Q: The target is phosphoribosyl-AMP cyclohydrolase from Zymomonas mobilis: MQNDQDYGNKLNPAWDEKGLITAVLTDAKTGLLLMVAHMNKESFELSMATKEATFWSRSRKKIWRKGEESGHVMKIQEIRIDCDQDTLWLKVIPMGPACHTGAQSCFYRLVEDGHLVTIPKDKI

The starting design is a 90-residue minibinder: SNVSEKEVEEAKARFVEIVGEAEEAFKDPKGRDKVERLMLELLKAFSKFGDHVKPAVLETVEKMRKTAEKYGNQELKEALERLAAIIRAN

Modelled complex:
């Protein structure tokens, strides 16, 4: 009997022990990896309804919409889920910098030999 | 999970209030965030009470969708259509 989680058509996210799923965001035009965040069931459902990425903040224990005050929302173009349904891939059009630091992506530093090396802005 | 009839009726009473609050939020040019918070309240109620509130949640979403249409808010109208579809799928 095939595992329905891996092979069926039912959306049944594998929420972790805190009721969360990992969400990976990429730029829909360039493919650039922008950020990784978490969603609970309600923030995922709100994201699907509004097509604006809404997350769960583990540190603040509340739902937040990316860009709610700044206008730098993440317009969702496509949502994929991985084979065992424990990670979401959101393809988005970012309406501004994805990172609170002002960077286009939160992944702006290389890890080299135990140190961090900042990637020049034009090379991200 | 044990669902209290009293809690279900309290949720349904809150849905009536949500319709009124949404009407006021749609009148406000800056009311989108309030509408989205009300949508979130409906999702939380549906997550907690399931089929006990599903018809009432769907009715509330439909009233909100009609209000969005009344005030010409196409984005929120479509968001509410998708919310209804998500709820029906569960």
């Amino acid at each position: 009997m095939q595992n329905d989680q891996d092979y069926g058509n039912k959306l049944n996210p594998a929420w972790d022990e805190k009721g969360l799923i990992t969400a990976v965001l990429t730029d829909a035009k360039t493919g650039l990896l922008l950020m990784v965040a978490h969603m609970n069931k309600e923030s995922f459902e709100l994201s699907m309804a509004t097509k604006e990425a809404t997350f769960w903040s583990r540190s603040r224990k509340k739902i937040w919409r990316k860009g709610e005050e700044s206008g730098h929302v993440m317009k969702i173009q496509e949502i994929r889920i991985d084979c065992d349904q424990d990670t979401l891939w959101l393809k988005v059009i970012p309406m501004g910098p994805a990172c609170h630091t002002g960077a286009q992506s939160c992944f702006y530093r290389l890890v080299e030999d135990g140190h961090l090396v900042t990637i020049p802005k034009d090379k991200i | 999970s044990n669902v209290s009839e009293k809690e279900v009726e309290e949720a349904k009473a809150r849905f009536v209030e949500i319709v009124g609050e949404a009407e006021e939020a749609f009148k406000d040019p800056k009311g989108r965030d309030k509408v989205e918070r009300l949508m979130l309240e409906l999702l939380k109620a549906f997550s907690k009470f399931g089929d006990h509130v599903k018809p009432a949640v769907l009715e509330t979403v439909e009233k909100m969708r009609k209000t969005a249409e009344k005030y010409g808010n196409q984005e929120l109208k479509e968001a509410l259509e998708r919310l209804a579809a998500i709820i029906r799928a569960n």

Where do they meet?

A: The binder's second and fourth helices lie against a target helix running from Lys41 to Thr50. There the target offers a nonpolar patch around Leu46 and Ala49, with Ile63 on a nearby strand. Its charged residues border the patch, including Glu42, Glu45, Lys51, Glu52, Arg65 and Glu68. All structures, and all effects on binding, are computed rather than measured.

Q: Each step is compared with the baseline, the best design so far. Does R82I leave the binder binding better or worse than the start?

A: Worse, by prediction. Arg82, on helix 4, rests against the target's Ala49 and Lys51 and hydrogen-bonds to the Ala49 backbone. Isoleucine keeps only the packing against Ala49, and the binder's Ile86 loses its own contact there. Arginine's reach and hydrogen bond seem to outweigh the like charge of Lys51.

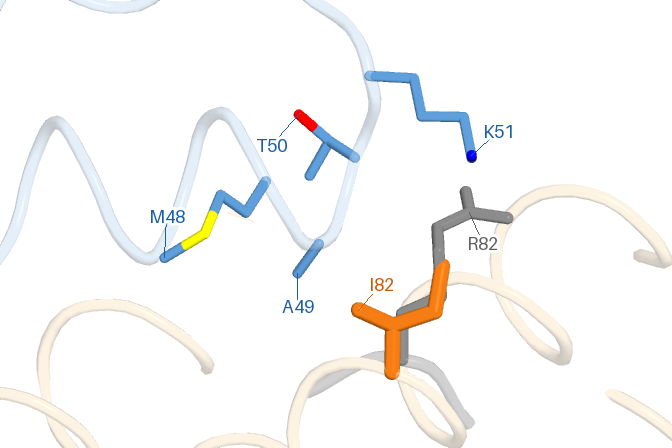
R82I beside target Met48, Ala49, Thr50 and Lys51, with the old side chain gray, the new one orange and the target's residues blue. Throughout, dashed lines are the polar contacts of just the one model drawn; the text goes by what most predictions agree on, which may be fewer bonds.

Q: With E36K/L83A, is binding tightened or loosened?

A: Seemingly neither, as modelled. On helix 2, Lys36 trades glutamate's salt bridge to target Arg65 for one to target Glu52. On helix 4, Ala83 only grazes target Ala49, where leucine sits snugly, and the bridge from binder Glu75 to target Lys75 disappears. The substitutions may each be neutral or may offset one another.

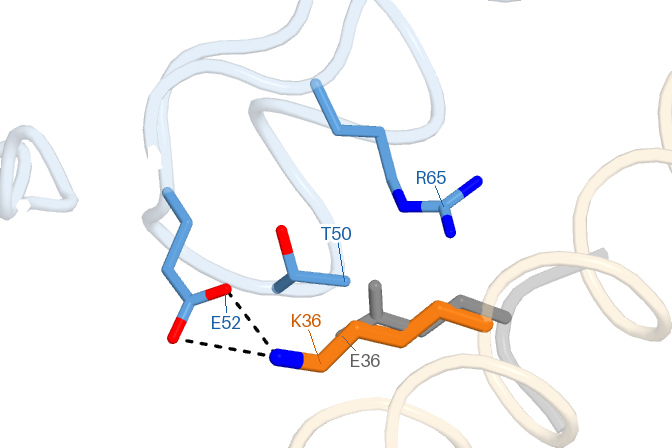
E36K with target Thr50, Glu52 and Arg65.

Q: Explain what D33N/R37N does to binding.

A: It is predicted to enhance binding, and both substitutions enter the baseline. Position 33 gives up a salt bridge to target Arg65 and settles against target Glu68. A turn along helix 2, Asn37 hydrogen-bonds to Arg65, whereas Arg37 only brushes Glu68. Neutral amides may suit this edge of mixed charge, though neither can take the credit alone.

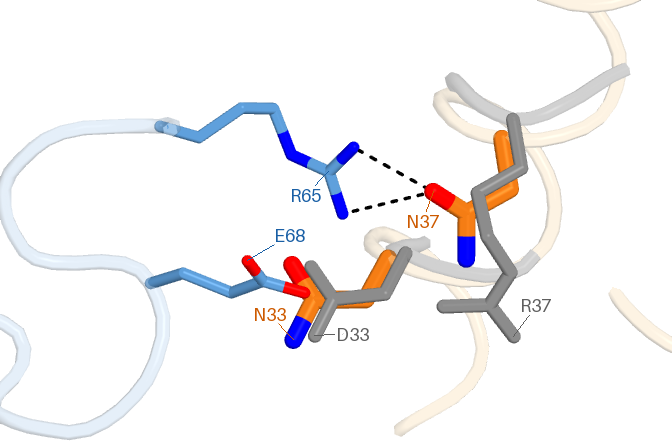
D33N/R37N with target Arg65 and Glu68.

Q: Would swapping the baseline for the R32G/L43A variant improve our hit?

A: No, a large predicted setback. In the baseline, Arg32 forms a salt bridge with target Glu52, and Leu43 nestles against target Glu42, Glu45 and Leu46. The variant cuts back both helix 2 side chains and cannot be placed reliably on the target, so its contacts are unknown.

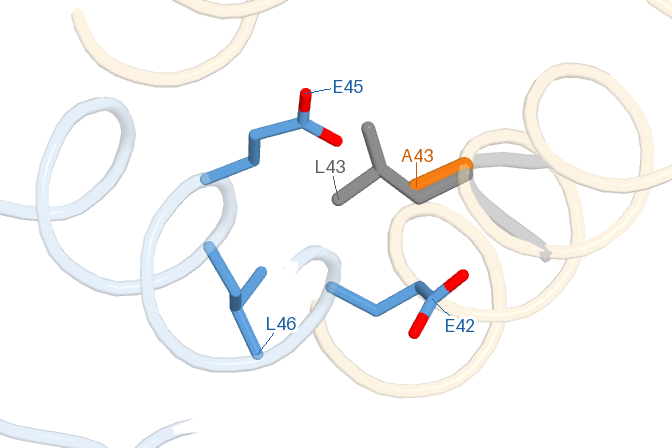
L43A, laid onto the earlier design's pose, with target Glu42, Glu45 and Leu46.

Q: What is your verdict on L43A alone: a help, a hindrance or neither?

A: A hindrance, in the prediction. Alanine reaches target Glu42 but falls short of Glu45 and Leu46. The binder's Leu40 picks up Leu46, apparently without making up for the lost packing. The drop is milder than with R32G/L43A, which suggests that R32G adds a cost there.

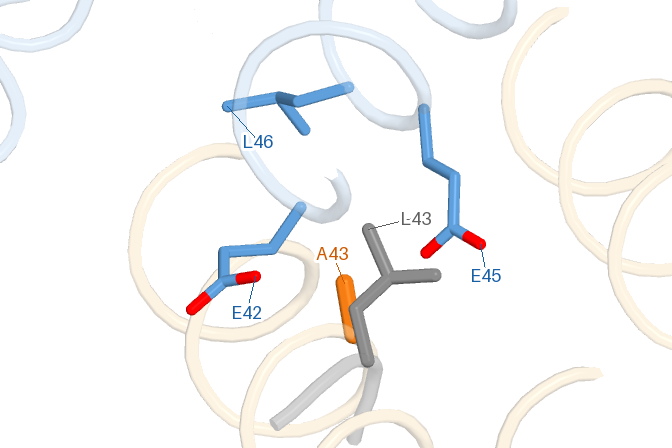
L43A with target Glu42, Glu45 and Leu46.

Q: Tell me whether N37Q/M39Y binds better or worse than the baseline.

A: Far worse, as computed, and no trustworthy binding arrangement emerges. The baseline has Asn37 hydrogen-bonded to target Arg65 and Met39 lying on target Leu46. A longer amide or a rigid ring might fit poorly on helix 2, but there are no new contacts to settle it.

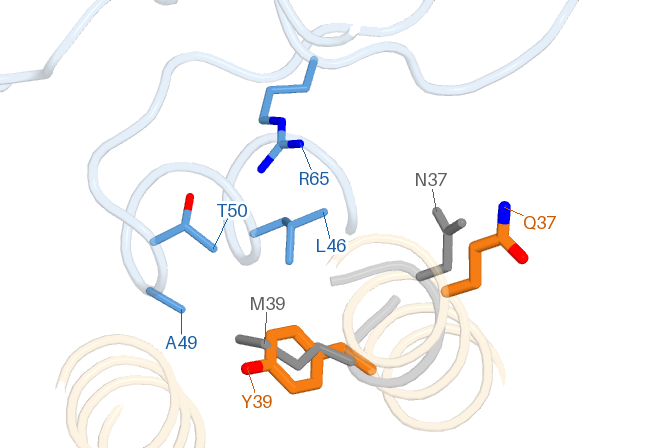
N37Q/M39Y with target Leu46, Ala49, Thr50 and Arg65.

Q: Does E36Y tighten or loosen binding?

A: It tightens it, by the look of the prediction, and Tyr36 joins the baseline. Glu36 bridges to target Arg65 but sits near the target's negative Glu52. Tyrosine keeps the contact with target Thr50 and lies against Arg65, whose hydrogen bond passes from binder Asn37 to Asn33. A broad, uncharged ring probably packs better here while avoiding the repulsion.

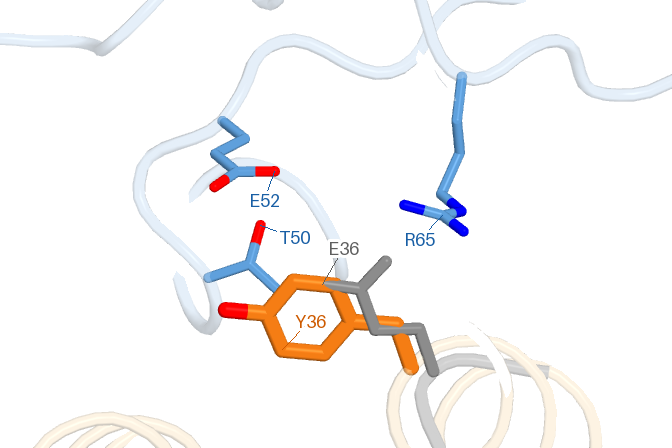
E36Y with target Thr50, Glu52 and Arg65.

Q: What does L43I/N90Q do to binding?

A: It enhances modelled binding, and both substitutions carry forward. Ile43 covers target Glu42, Glu45 and Leu46 just as leucine does, although binder Met39 lets go of Leu46. At the binder's C-terminus, Gln90 hydrogen-bonds to target Lys41 and Glu45, which the shorter asparagine scarcely reaches. That added reach is a plausible cause, but this step does not isolate it.

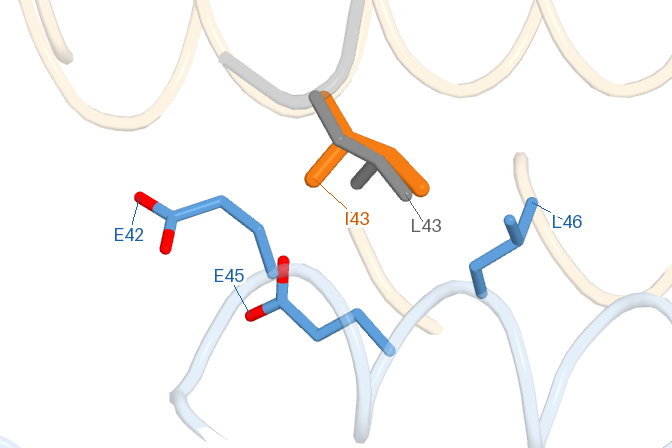
L43I with target Glu42, Glu45 and Leu46.

Q: Would moving to N33E/I43K be an improvement?

A: No, a large setback is expected. Asn33 hydrogen-bonds to target Arg65 and the Glu68 backbone, while Glu33 bridges to Arg65 but faces the like charge of Glu68. Lys43 gains a salt bridge to target Glu45, yet leaves Leu46 and approaches the positive Lys41. The new charge pairs apparently cannot repay the repulsion and lost nonpolar contact.

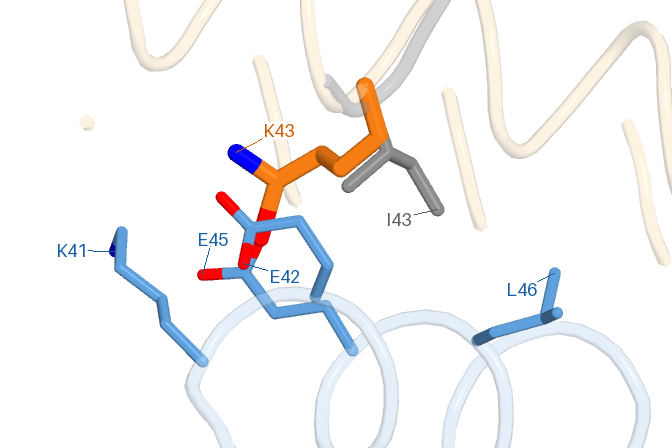
I43K with target Lys41, Glu42, Glu45 and Leu46.

Q: Is L40F a help, a hindrance or neither?

A: A predicted hindrance. Leu40, on helix 2, fits against target Leu46 and Ile63. Phenylalanine keeps both and adds target Glu42, but binder Asn33 loses its hydrogen bond to the target's Glu68 backbone. The bulkier ring may nudge the helix out of position.

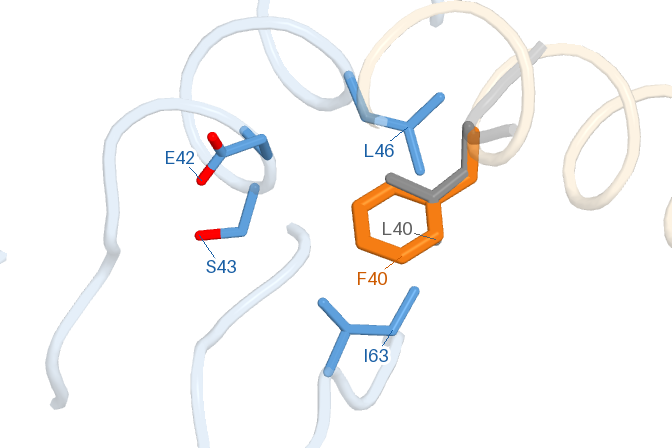
L40F with target Glu42, Ser43, Leu46 and Ile63.

Q: Does Y36F leave binding better or worse?

A: Neither; computed binding looks about equal, so Tyr36 stays. Phenylalanine lies against target Thr50 and Arg65 as tyrosine does. Since they differ only by a hydroxyl, the ring seems to be what matters.

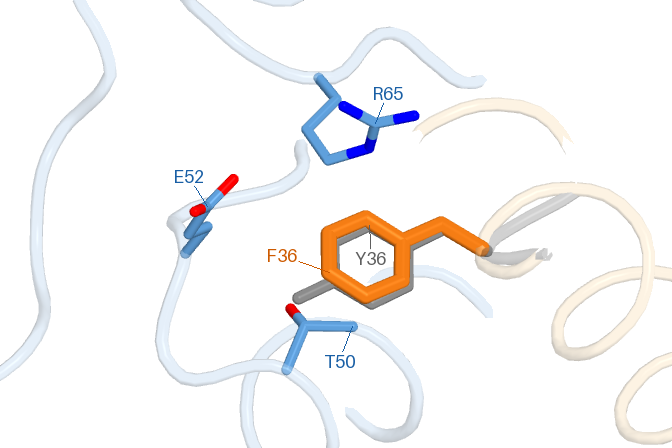
Y36F with target Thr50, Glu52 and Arg65.

Q: With R32K/I43L, is binding tightened or loosened?

A: Seemingly neither, by prediction, and the baseline holds. Lys32 preserves the salt bridge to target Glu52, and Leu43 meets the same target residues as isoleucine. Both positions appear to accept a close chemical relative. This also hints that Gln90 supplies the gain in L43I/N90Q, though R32K clouds the comparison.

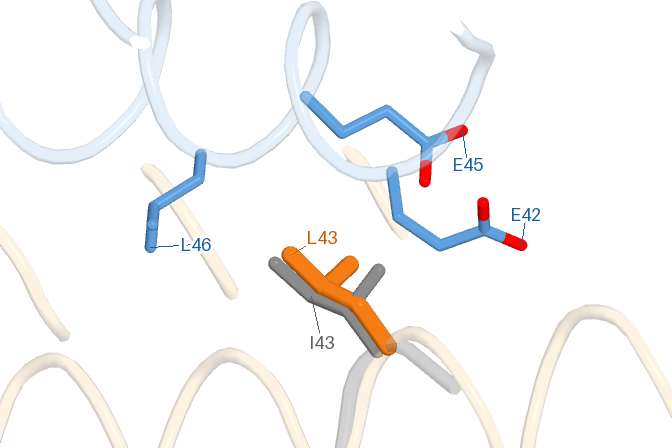
I43L with target Glu42, Glu45 and Leu46.

Q: Explain the effect of R32E/A79D.

A: It greatly impairs predicted binding. Glu32 turns an attraction to target Glu52 into a meeting of like charges. On helix 4, Ala79 only skims target Ala49 and Thr50, while Asp79 presses against Thr50. Repulsion and the cost of stripping water from a carboxylate could both contribute.

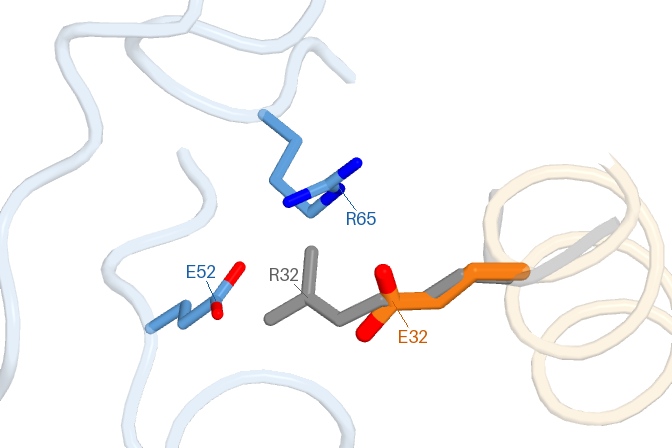
R32E with target Glu52 and Arg65.

Q: Would N33Q/L83E improve on the baseline?

A: No, it is a major computed setback, with no dependable placement on the target. Glutamine lengthens a side chain that already hydrogen-bonds to target Arg65 and Glu68, and glutamate puts a charge where Leu83 covers target Ala49. A charge on that nonpolar patch is a reasonable suspect, but either substitution could be responsible.

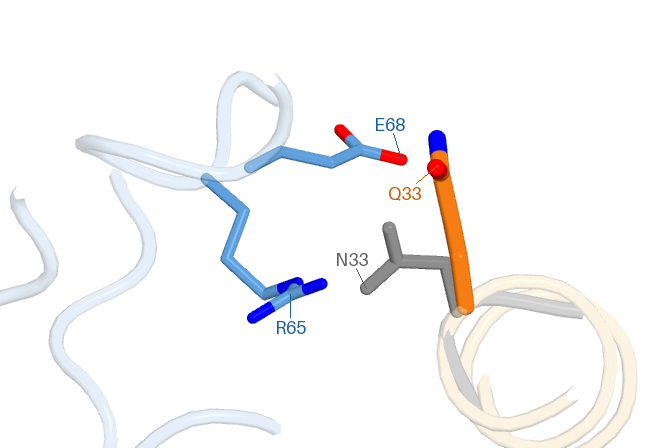
N33Q, laid onto the earlier design's pose, with target Arg65 and Glu68.

Q: What is your verdict on I43N/A79Y?

A: A severe hindrance, as modelled. Asn43 keeps target Leu46 and hydrogen-bonds to Glu45, but loses isoleucine's packing along Glu42 and Glu45. Tyr79 reaches much farther than alanine, contacting target Thr50 and Glu52 and hydrogen-bonding to both. The contacts look richer, so they do not readily explain the drop. Hydrogen bonds that merely replace bonds to water may be poor compensation for nonpolar packing.

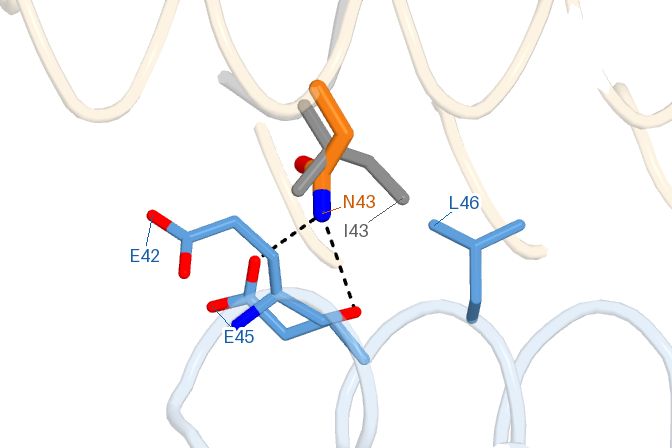
I43N with target Glu42, Glu45 and Leu46.

Q: Tell me whether R82E/I86V binds better or worse.

A: Worse, in the prediction. Glu82 still touches target Ala49 but loses the backbone hydrogen bond, and it forms no salt bridge with target Lys51 despite the opposite charge. Val86 keeps target Met48 and Glu45 but slips off Ala49. The losses resemble those with R82I, suggesting that helix 4 needs a close hold around Ala49.

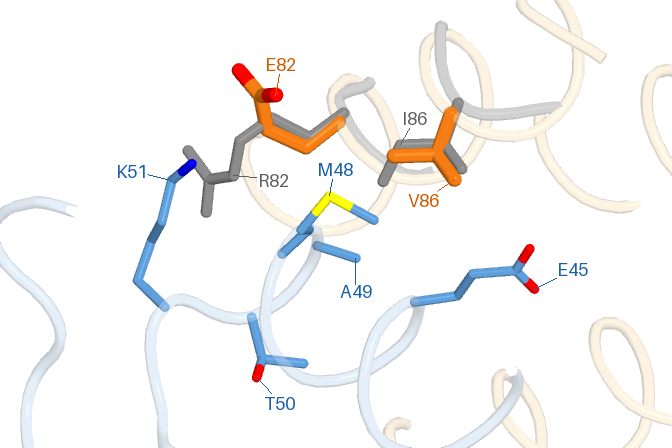
R82E/I86V with target Glu45, Met48, Ala49, Thr50 and Lys51.

Q: Does Y36E/I43L tighten or loosen binding?

A: It loosens it, judging by the model. Glu36 regains its bridge to target Arg65 but again sits near target Glu52, and binder Asn33 loses its hydrogen bond to Arg65. Leu43 keeps isoleucine's contacts and appears tolerated in R32K/I43L, so replacing the ring is the likelier cause.

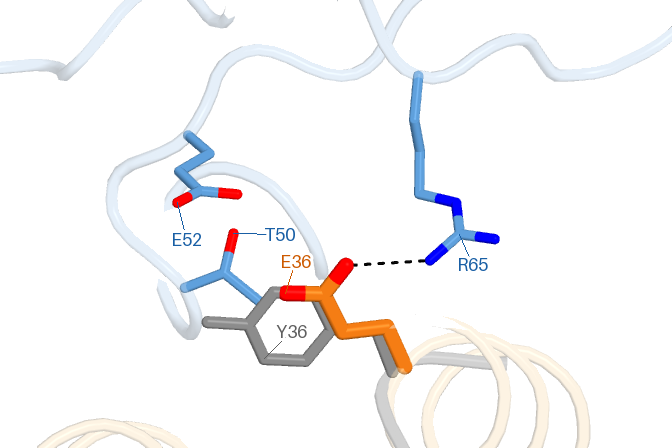
Y36E with target Thr50, Glu52 and Arg65.

Q: What does Y36E/S47Y do to binding?

A: It is expected to impair binding sharply. Position 36 again exchanges its ring for a charge near target Glu52. On helix 2, Ser47 hydrogen-bonds to target Glu42, whereas Tyr47 spreads over target Lys41, Glu42 and Glu45 and bonds to Glu45. Binder Gln90 also loses its bond to Lys41. The drop exceeds that of Y36E/I43L, so bulk at 47 probably adds a penalty.

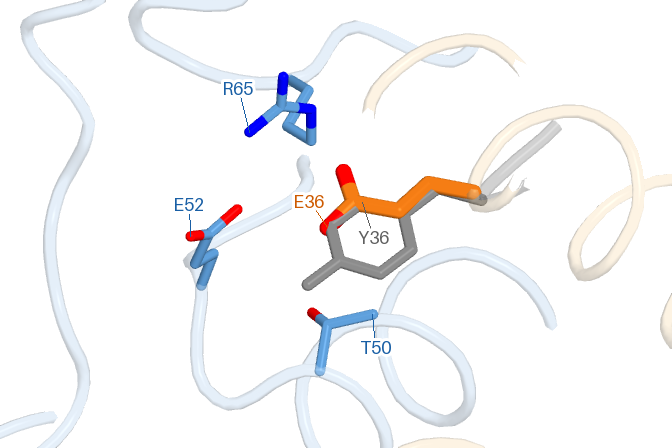
Y36E beside target Thr50, Glu52 and Arg65.

Q: Would swapping the baseline for R32S/A79L improve our hit?

A: No, a large predicted setback. Ser32 loses the salt bridge to target Glu52 and finds no lasting partner. Leu79 leans on target Thr50, which alanine hardly meets, and binder Asn33 loses its bond to the target's Glu68 backbone. The missing charge, crowding at 79, or both may be to blame.

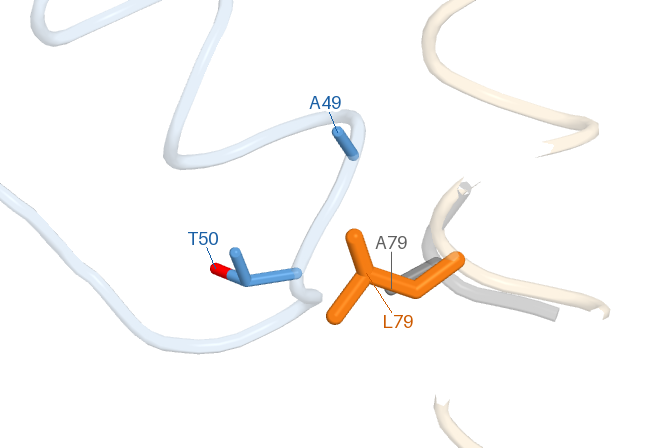
A79L with target Ala49 and Thr50.

Q: Which design ranks highest overall?

A: The one carrying D33N/E36Y/R37N/L43I/N90Q. It is predicted to bind far better than the start, and its interface is modelled with confidence.

Its sequence is: SNVSEKEVEEAKARFVEIVGEAEEAFKDPKGRNKVYNLMLELIKAFSKFGDHVKPAVLETVEKMRKTAEKYGNQELKEALERLAAIIRAQ

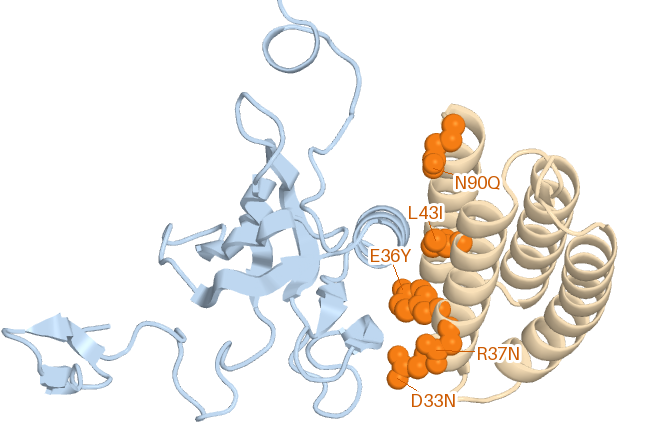
The whole final complex, with the target pale blue, the binder pale orange and the side chains that differ from the start as orange spheres.

Q: What does this target want from a binder?

A: The predictions favor a nonpolar center of well-fitted side chains. On helix 2, that means leucine at 40 against target Leu46 and Ile63, isoleucine or leucine at 43 against target Glu42, Glu45 and Leu46, and tyrosine or phenylalanine at 36 against target Thr50 and Arg65. On helix 4, Leu83 and Ile86 cover the area around target Ala49.

At the rim, they favor arginine or lysine at 32 for target Glu52, and arginine at 82 for the target's Ala49 backbone. The best design also has asparagines at 33 and 37 near target Arg65, a small serine at 47 for target Glu42, and glutamine at 90 for target Lys41 and Glu45, though the evidence for these comes from paired substitutions.

They disfavor shrinking 43 to alanine, enlarging 40 to phenylalanine and leaving glutamate at 36. Variants also fare badly when they make 43 polar, remove the positive charge at 32, put a charge at 83, or add bulk at 39, 47 or 79, always alongside another substitution. An extra salt bridge or hydrogen bond is no assurance of better predicted binding, especially when it costs packing at the center.